Substitutions in a minibinder against a Halomicroarcula DUF433 protein

The target is a DUF433 domain-containing protein from Halomicroarcula, or possibly one domain of it: MGQHRHLDLSGSEPAIAGTRISVLDVYHISSELDDEEAEKTLFDDWDLNEEQVEAALSYYRENESEMRDIQEQKSEAVNS

The starting design is a 90-residue minibinder: EARLRRAAGSEAARFELMEEAKALFIRVMKHKIASLEERIRVYREVLEELERVLAELRADPNASPEVIRAFTRLRNWVQYELNEAEAEAQ

Predicted complex (target, then binder):
């Protein structure tokens, strides 16, 4: 319930509702940067709140195979 | 005795290149909230730099296959994001 209130699932990939920030974007920032820089990016630079971030991360954890498929599609060469 | 640092020049070059890839990734990510036109401009700039780096890596007989794969995957991802942004602009 809260997860979908913060997410837009109607596009090509799950995203934070009302933004261009995807679930994968939140996941990558959280996993690639140390905690301090990740928090600055998510909360200060992107102006997200804790509920939005948790919704995205929870979605990733609950839908790992879908998220990995999307990531793999982006990492493979794509015809325009 | 010498351990995983036997090819110190190669190891140091690999570390530096991977840090550059991370910096380019973050540069793209920082523009997620920017206007569509600004995103396209930055994605094109990053893509050009990635292609330049890949050309140099492919010409270098000492280049690590792992580094080449990492830059190739990043280049493909930035191309994907650019394609999405350009489609949105239509």
């Amino acid at each position: 319930m809260g997860q979908h209130r913060h997410l837009d699932l109607s596009g090509s990939e799950p995203a934070i509702a009302g933004t261009r920030i995807s679930v994968l974007d939140v996941y990558h920032i959280s996993s690639e940067l140390d905690d301090e820089e990740a928090e600055k990016t998510l909360f200060d630079d992107w102006d997200l709140n804790e509920e939005q971030v948790e919704a995205a991360l929870s979605y990733y954890r609950e839908n790992e195979s879908e998220m990995r498929d999307i990531q793999e599609q982006k990492s493979e060469a794509v015809n325009s | 005795e010498a351990r995983l640092r036997r090819a110190a020049g190669s190891e140091a070059a690999r570390f530096e290149l991977m840090e550059e890839a991370k910096a380019l990734f973050i540069r793209v990510m920082k523009h997620k909230i920017a206007s569509l036109e600004e995103r396209i401009r930055v994605y094109r700039e990053v893509l050009e730099e990635l292609e330049r780096v890949l050309a140099e890596l492919r010409a270098d007989p000492n280049a690590s296959p792992e580094v080449i794969r990492a830059f190739t995957r990043l280049r493909n991802w930035v191309q994907y994001e650019l394609n999405e942004a350009e489609a949105e602009a239509q």

The site spans the target's loop residues Arg20, Ile21 and Leu33 and its helical Asp25, His28, Ile29, Glu32 and Trp46. The binder's first helix lies across this patch, its second approaches target Arg20, and its third meets the stretch around target Lys74. All structures and binding outcomes here are computed, and none comes from an experiment. Each candidate carries substitutions in the binder and is compared with the incumbent, the best design so far.

True or false: a candidate with arginine in place of Lys32 binds less tightly than the incumbent?

Result: False; predicted binding is roughly equal, and the incumbent stays. Arginine preserves lysine's salt bridge with target Asp25. It gives up a backbone hydrogen bond to target Arg20, rests against target Trp46 and nears the like charge of target Lys74.

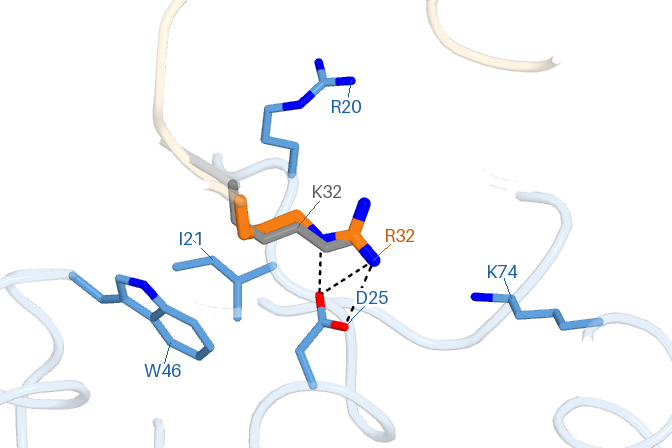
Arginine (orange) in place of Lys32 (gray), with target residues including Arg20, Asp25 and Trp46 in blue. Dashes in these pictures mark polar contacts in a single prediction; the text goes by what most predictions agree on, which may be fewer bonds.

In which direction does histidine in place of Lys32 shift affinity?

Result: Downward; affinity is predicted to drop. Histidine keeps the backbone hydrogen bond to target Arg20 and still touches target Asp25, but the salt bridge disappears. Since histidine is shorter and mostly neutral, the position probably favors a long, positive side chain.

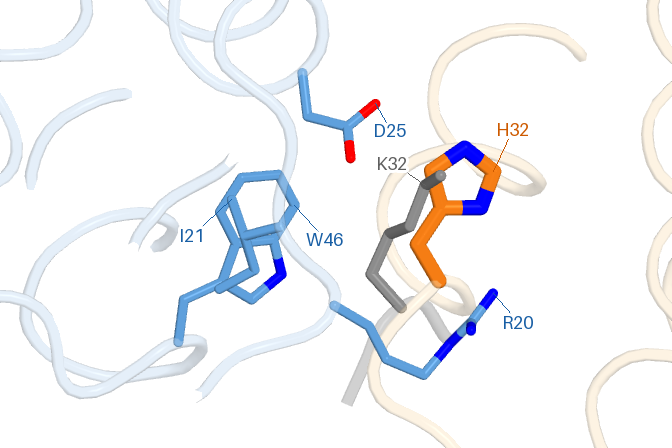
Histidine in place of Lys32, beside target Arg20, Asp25 and Trp46.

Does a candidate with phenylalanine in place of Ile33 gain or lose affinity?

Result: It loses predicted affinity. Isoleucine nestles against target Ile21 and Trp46, whereas this candidate cannot be placed reliably on the target. The aromatic ring may be too bulky for that spot.

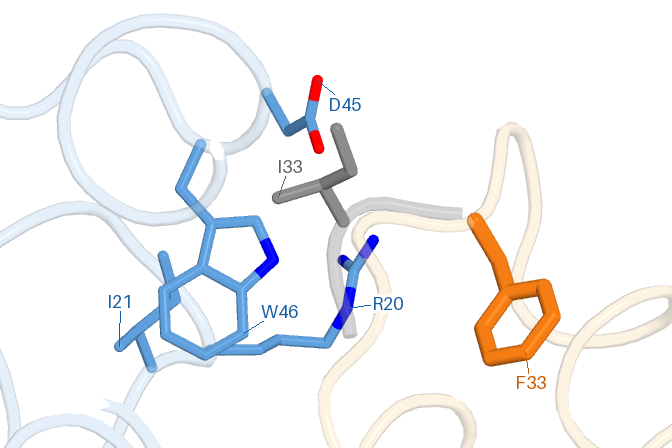
Phenylalanine in place of Ile33, overlaid on the incumbent's pose near target Ile21 and Trp46.

Can tyrosine in place of Lys32, asparagine in place of Arg73 and tyrosine in place of Trp77 together be regarded as beneficial?

Result: No, they are predicted to be strongly detrimental. The original residues supply salt bridges to target Asp25 and Glu72 and packing against target Lys74. The candidate's placement is uncertain, and although losing the charge at binder position 32 plausibly contributes, its share is unknown.

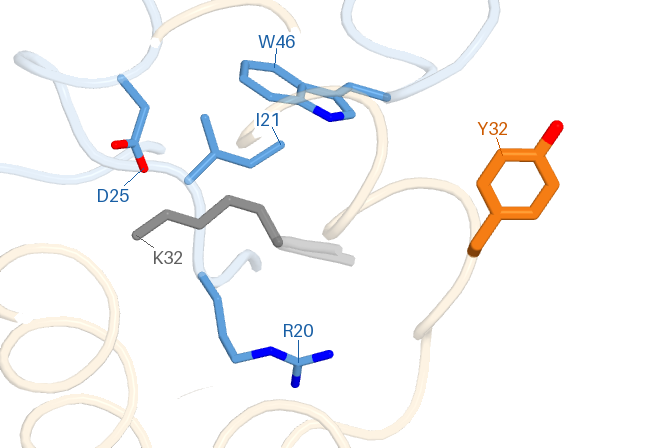
Tyrosine in place of Lys32, overlaid on the incumbent's pose near target Asp25 and Trp46.

What is the binding outcome of glutamate in place of Ala34, glycine in place of Glu81 and alanine in place of Glu84?

Result: A large predicted reduction. Of the original residues, only Glu81 has a steady contact, a salt bridge with target Lys74. Glycine cannot make it and may loosen the third helix, but there is no dependable complex in which to check this.

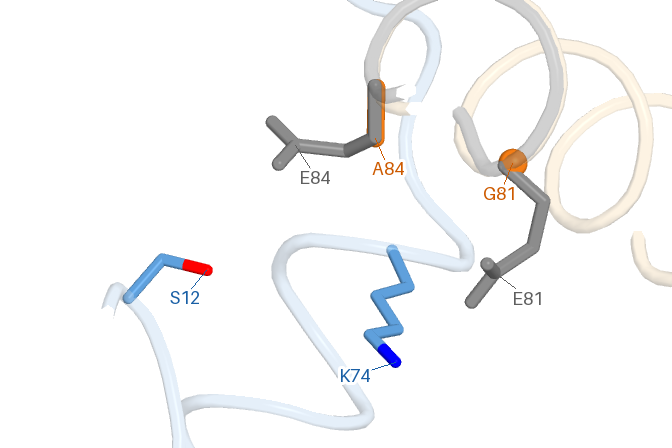
Glycine in place of Glu81 and alanine in place of Glu84, overlaid on the incumbent's pose near target Ser12 and Lys74.

True or false: tyrosine in place of Phe25, glutamine in place of Glu81 and tyrosine in place of Asn83 together weaken binding?

Result: True, the candidate is predicted to bind less tightly. The ring that lies against target His28 gains a hydroxyl, and the charge paired with target Lys74 goes; binder Asn83 has no regular partner to lose. With the new pose unresolved, the cause stays open.

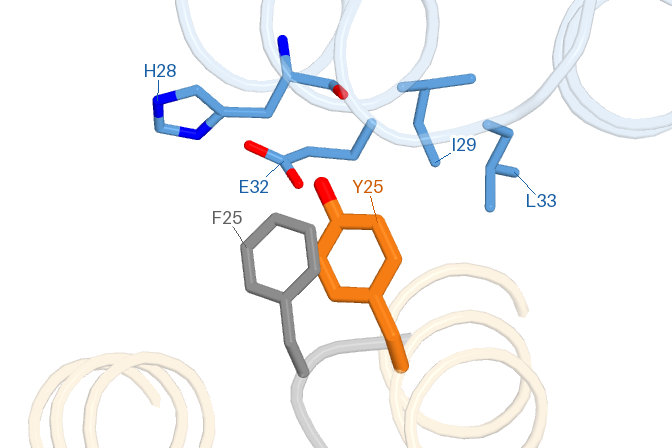
Tyrosine in place of Phe25, with target His28, Ile29, Glu32 and Leu33.

Which way does tyrosine in place of Ala34 move affinity?

Result: Downward; computed affinity falls. The alanine, in a binder loop, has no lasting contact, and tyrosine only grazes target Arg20. Elsewhere, binder Asn76 stops leaning on target Ser75. These small changes do not clearly explain the loss.

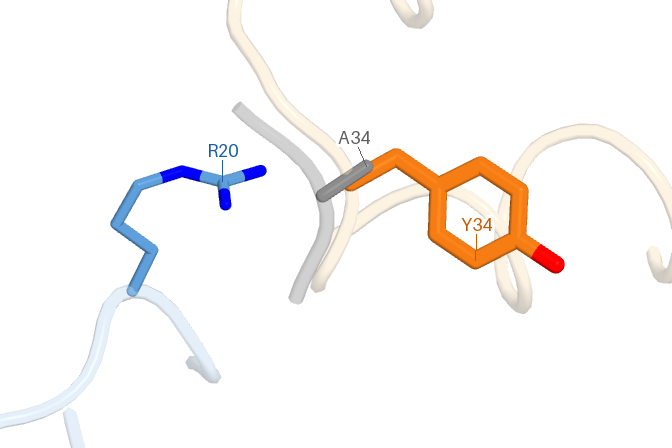
Tyrosine in place of Ala34, near target Arg20.

Is affinity gained or lost with tryptophan in place of Ile26?

Result: A loss is predicted. Isoleucine touches target Leu33, and tryptophan also reaches target Ile29 and Thr41, but binder Lys32 loses its backbone hydrogen bond to target Arg20. The large ring may win local contact at the expense of how the whole helix sits.

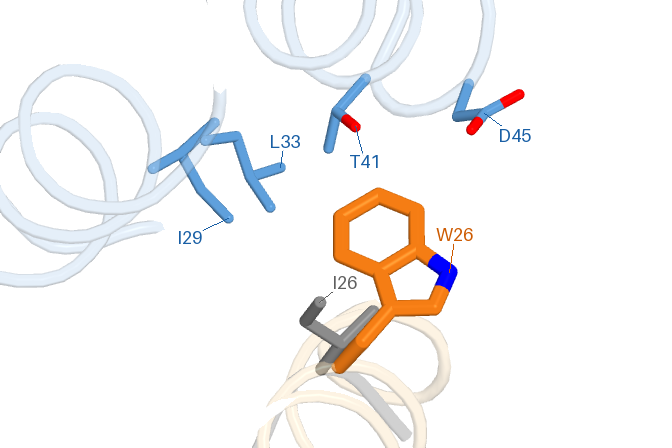
Tryptophan in place of Ile26, among target Ile29, Leu33 and Thr41.

Do aspartate in place of Met29, phenylalanine in place of Arg73 and phenylalanine in place of Tyr80 benefit engagement of the target?

Result: No, the modelled effect is detrimental, and no trustworthy pose emerges. Binder Met29 lies against target Asp25 and Ile29, where aspartate would meet a like charge and a nonpolar surface. The salt bridge to target Glu72 and the hydroxyl on the ring beside target Lys74 also go, so the causes cannot be separated.

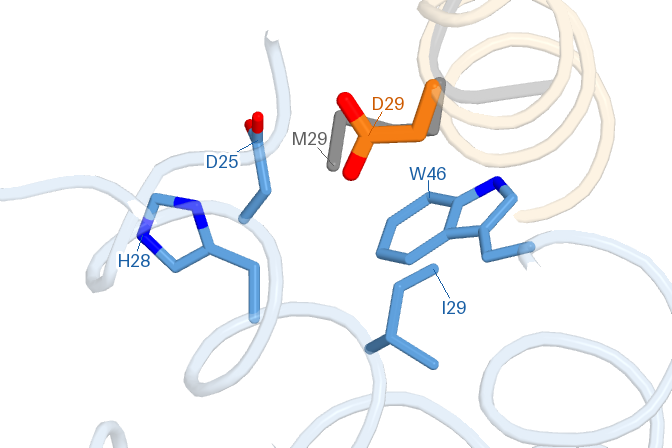
Aspartate in place of Met29, with target Asp25, Ile29 and Trp46.

What happens to binding with threonine in place of Lys32, glutamine in place of Arg39 and glutamine in place of Tyr80?

Result: A large computed reduction, with no settled placement. Removing a positive charge beside target Arg20 could ease repulsion, but the candidate also sheds the partner charge for target Asp25 and the ring against target Lys74, which may matter more.

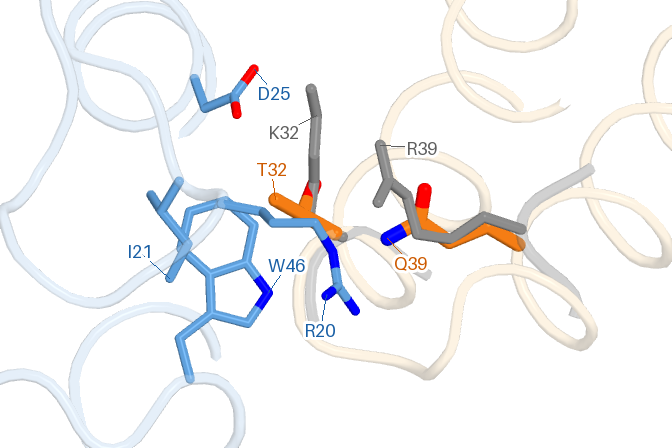
Threonine in place of Lys32 and glutamine in place of Arg39, with target Arg20, Asp25 and Trp46.

True or false: a candidate with leucine in place of Phe25, aspartate in place of Glu81 and arginine in place of Glu84 binds less tightly?

Result: False; modelled binding is about equal, and the incumbent stays. The pose shifts, with binder position 25 moving from target His28 to Glu32. The aspartate loses the bridge to target Lys74, and the arginine just brushes target Ser12. New contacts, such as binder Trp77 against target His28, may offset the losses.

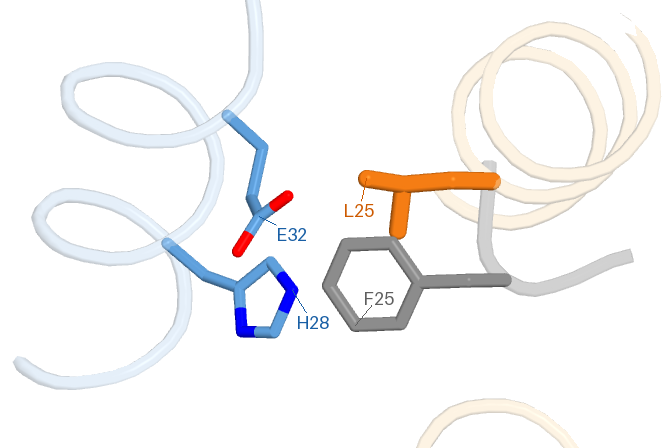
Leucine in place of Phe25, beside target His28 and Glu32.

In which direction does valine in place of Ile33 shift affinity?

Result: Upward; affinity is predicted to rise, and this candidate becomes the incumbent. Valine, a carbon smaller, keeps the contacts with target Ile21 and Trp46, while binder Lys30 comes near the like charge of target Lys40. The contacts do not explain the gain, but alongside the phenylalanine result it suggests that space here is tight.

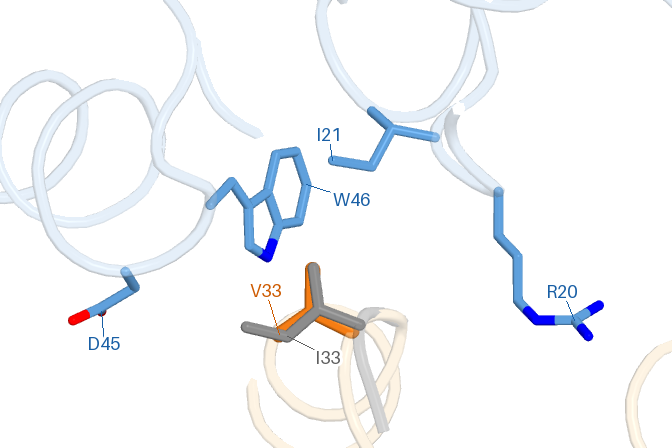
Valine in place of Ile33, beside target Ile21 and Trp46.

Does the binder gain or lose affinity with tryptophan in place of Tyr80?

Result: Neither; predicted affinity is essentially unchanged, and tyrosine stays. Either ring rests against target Lys74, so the extra aromatic surface seems to add little.

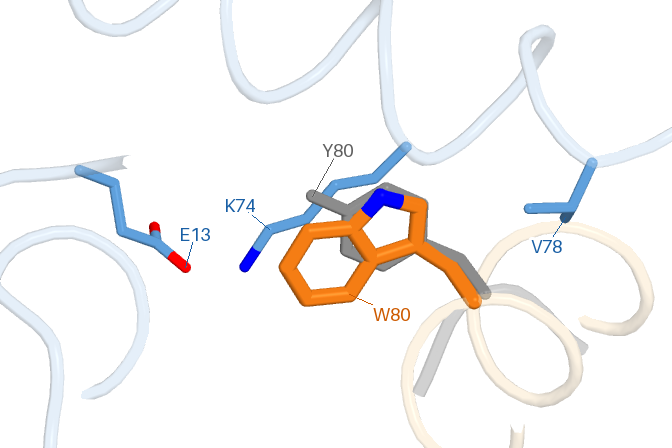
Tryptophan in place of Tyr80, with target Glu13, Lys74 and Val78.

Can glutamate in place of Arg39, tyrosine in place of Arg73 and glutamine in place of Tyr80 be counted as beneficial?

Result: No, they are computed to be highly detrimental. Glutamate could in principle pair with target Arg20, but the complex is too uncertain to show this. Losing the salt bridge to target Glu72 or the aromatic packing against target Lys74 may contribute.

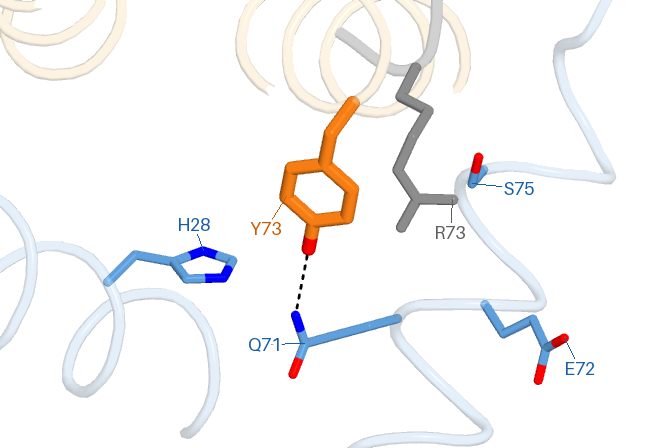
Tyrosine in place of Arg73, with target His28, Glu72 and Ser75.

What is the binding outcome of threonine in place of Ser10, leucine in place of Ile26 and methionine in place of Trp77?

Result: A predicted improvement, and all three pass into the new incumbent. Leucine keeps the contact with target Leu33 and adds target Glu37. Methionine gives up tryptophan's hold on target Lys74, and binder position 10 has no steady contact either way. Binder Phe25, Lys30 and Asn76 gain target Ile29, Asp45 and Val78 respectively, while losses include binder Val33 against target Ile21 and the bridge from binder Arg73 to target Glu72. The interface appears to resettle, and no single substitution can take the credit.

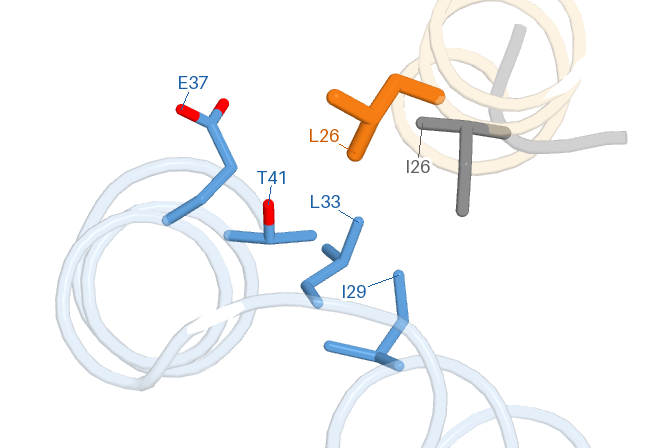
Leucine in place of Ile26, among target Ile29, Leu33, Glu37 and Thr41.

True or false: a candidate with arginine in place of Ala21 binds less tightly than the incumbent?

Result: False; it is predicted to bind more tightly and becomes the incumbent. Alanine makes no steady contact, whereas arginine reaches from the first helix to form a salt bridge with target Glu32. That added charge pair is the likely reason.

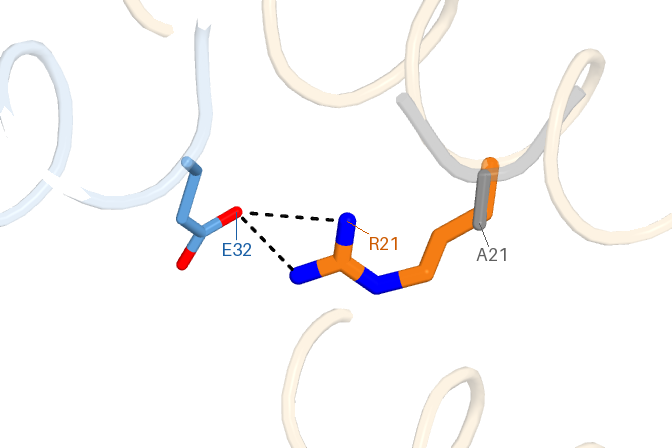
Arginine in place of Ala21, with target Glu32.

Which way does methionine in place of Lys22 move affinity?

Result: Steeply downward, by prediction. In the incumbent, lysine lies along target Leu33 and forms a salt bridge with target Glu37. Methionine offers a similar nonpolar chain without the charge, and the candidate finds no convincing pose, which suggests that the bridge matters.

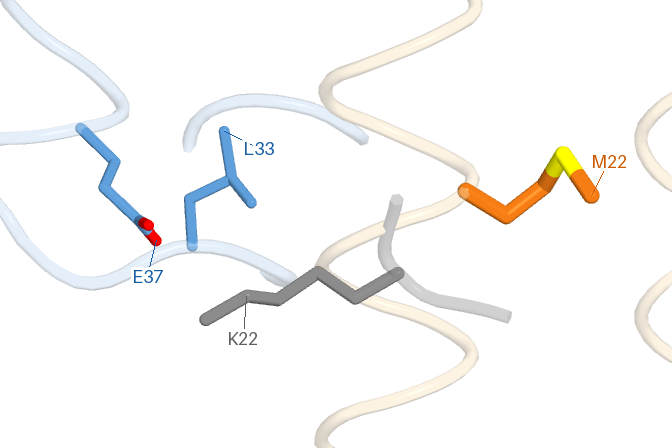
Methionine in place of Lys22, overlaid on the incumbent's pose near target Leu33 and Glu37.

Does a candidate with arginine in place of Met77 gain or lose affinity?

Result: It loses a great deal of predicted affinity. Unlike methionine, arginine engages the target, bridging to its Asp25 and meeting its Lys74 through packing and a backbone hydrogen bond. However, this brings like charges together, and binder Asn76 and Tyr80 lose contact with target Val78 and Ala77 respectively. Repulsion and disturbed packing may outweigh the new bonds.

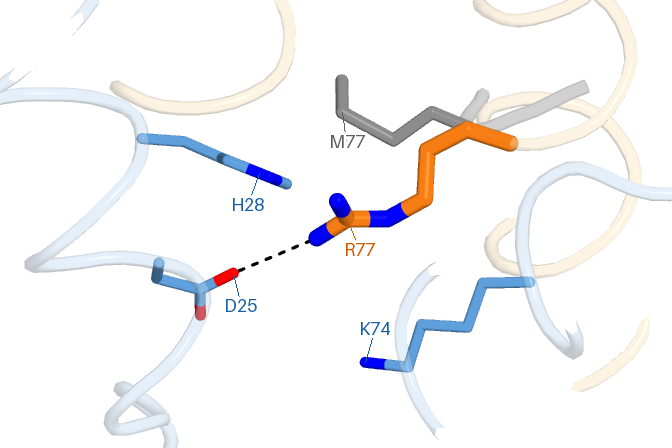
Arginine in place of Met77, with target Asp25, His28 and Lys74.

Are leucine in place of Arg6, glycine in place of Ala8 and arginine in place of Met77 beneficial together?

Result: No, they are predicted to be very detrimental. Neither loop position holds the target before or after. The arginine again bridges to target Asp25 and sits by target Lys74, now hydrogen bonding to target His28. Binder Asn76 and Gln79 let go of target Val78, and binder Lys32 of target Trp46. Arginine alone gives a large loss, so it is the likely cause here too.

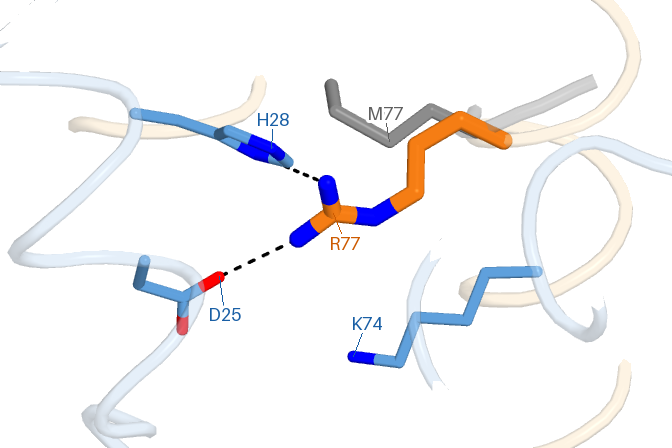
Arginine in place of Met77, near target Asp25, His28 and Lys74.

The best design overall carries Thr10, Arg21, Leu26, Val33 and Met77. It is predicted to bind far better than the starting design, and its interface is modelled with confidence: EARLRRAAGTEAARFELMEERKALFLRVMKHKVASLEERIRVYREVLEELERVLAELRADPNASPEVIRAFTRLRNMVQYELNEAEAEAQ

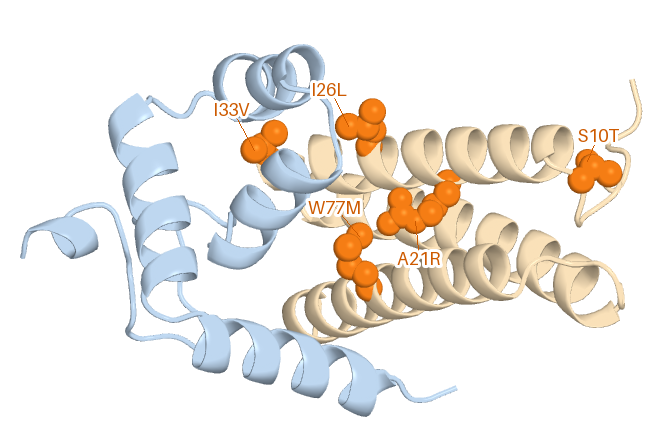
The whole final complex, with the target pale blue, the binder pale orange and the side chains that differ from the start as orange spheres.

The predictions favor a first helix that offers positive side chains to the target's acids: binder Arg21 to target Glu32, binder Lys22 to target Glu37, and lysine or arginine at binder position 32 to target Asp25. Binder Lys30 also pairs with target Asp45, though no candidate tests it. Between these charges, binder Phe25, Leu26, Met29 and Val33 cover the target's Ile29, Leu33 and Trp46, with a modest aliphatic side chain favored at position 26 and a small one at 33. On the third helix, binder Asn76, Gln79 and an aromatic residue at 80 meet the target's stretch from Lys74 to Val78.

The predictions disfavor bulky rings at binder positions 26, 33 and 34, removal of the positive charge at 22 or 32, and arginine at 77, where even a new salt bridge comes with much weaker computed binding.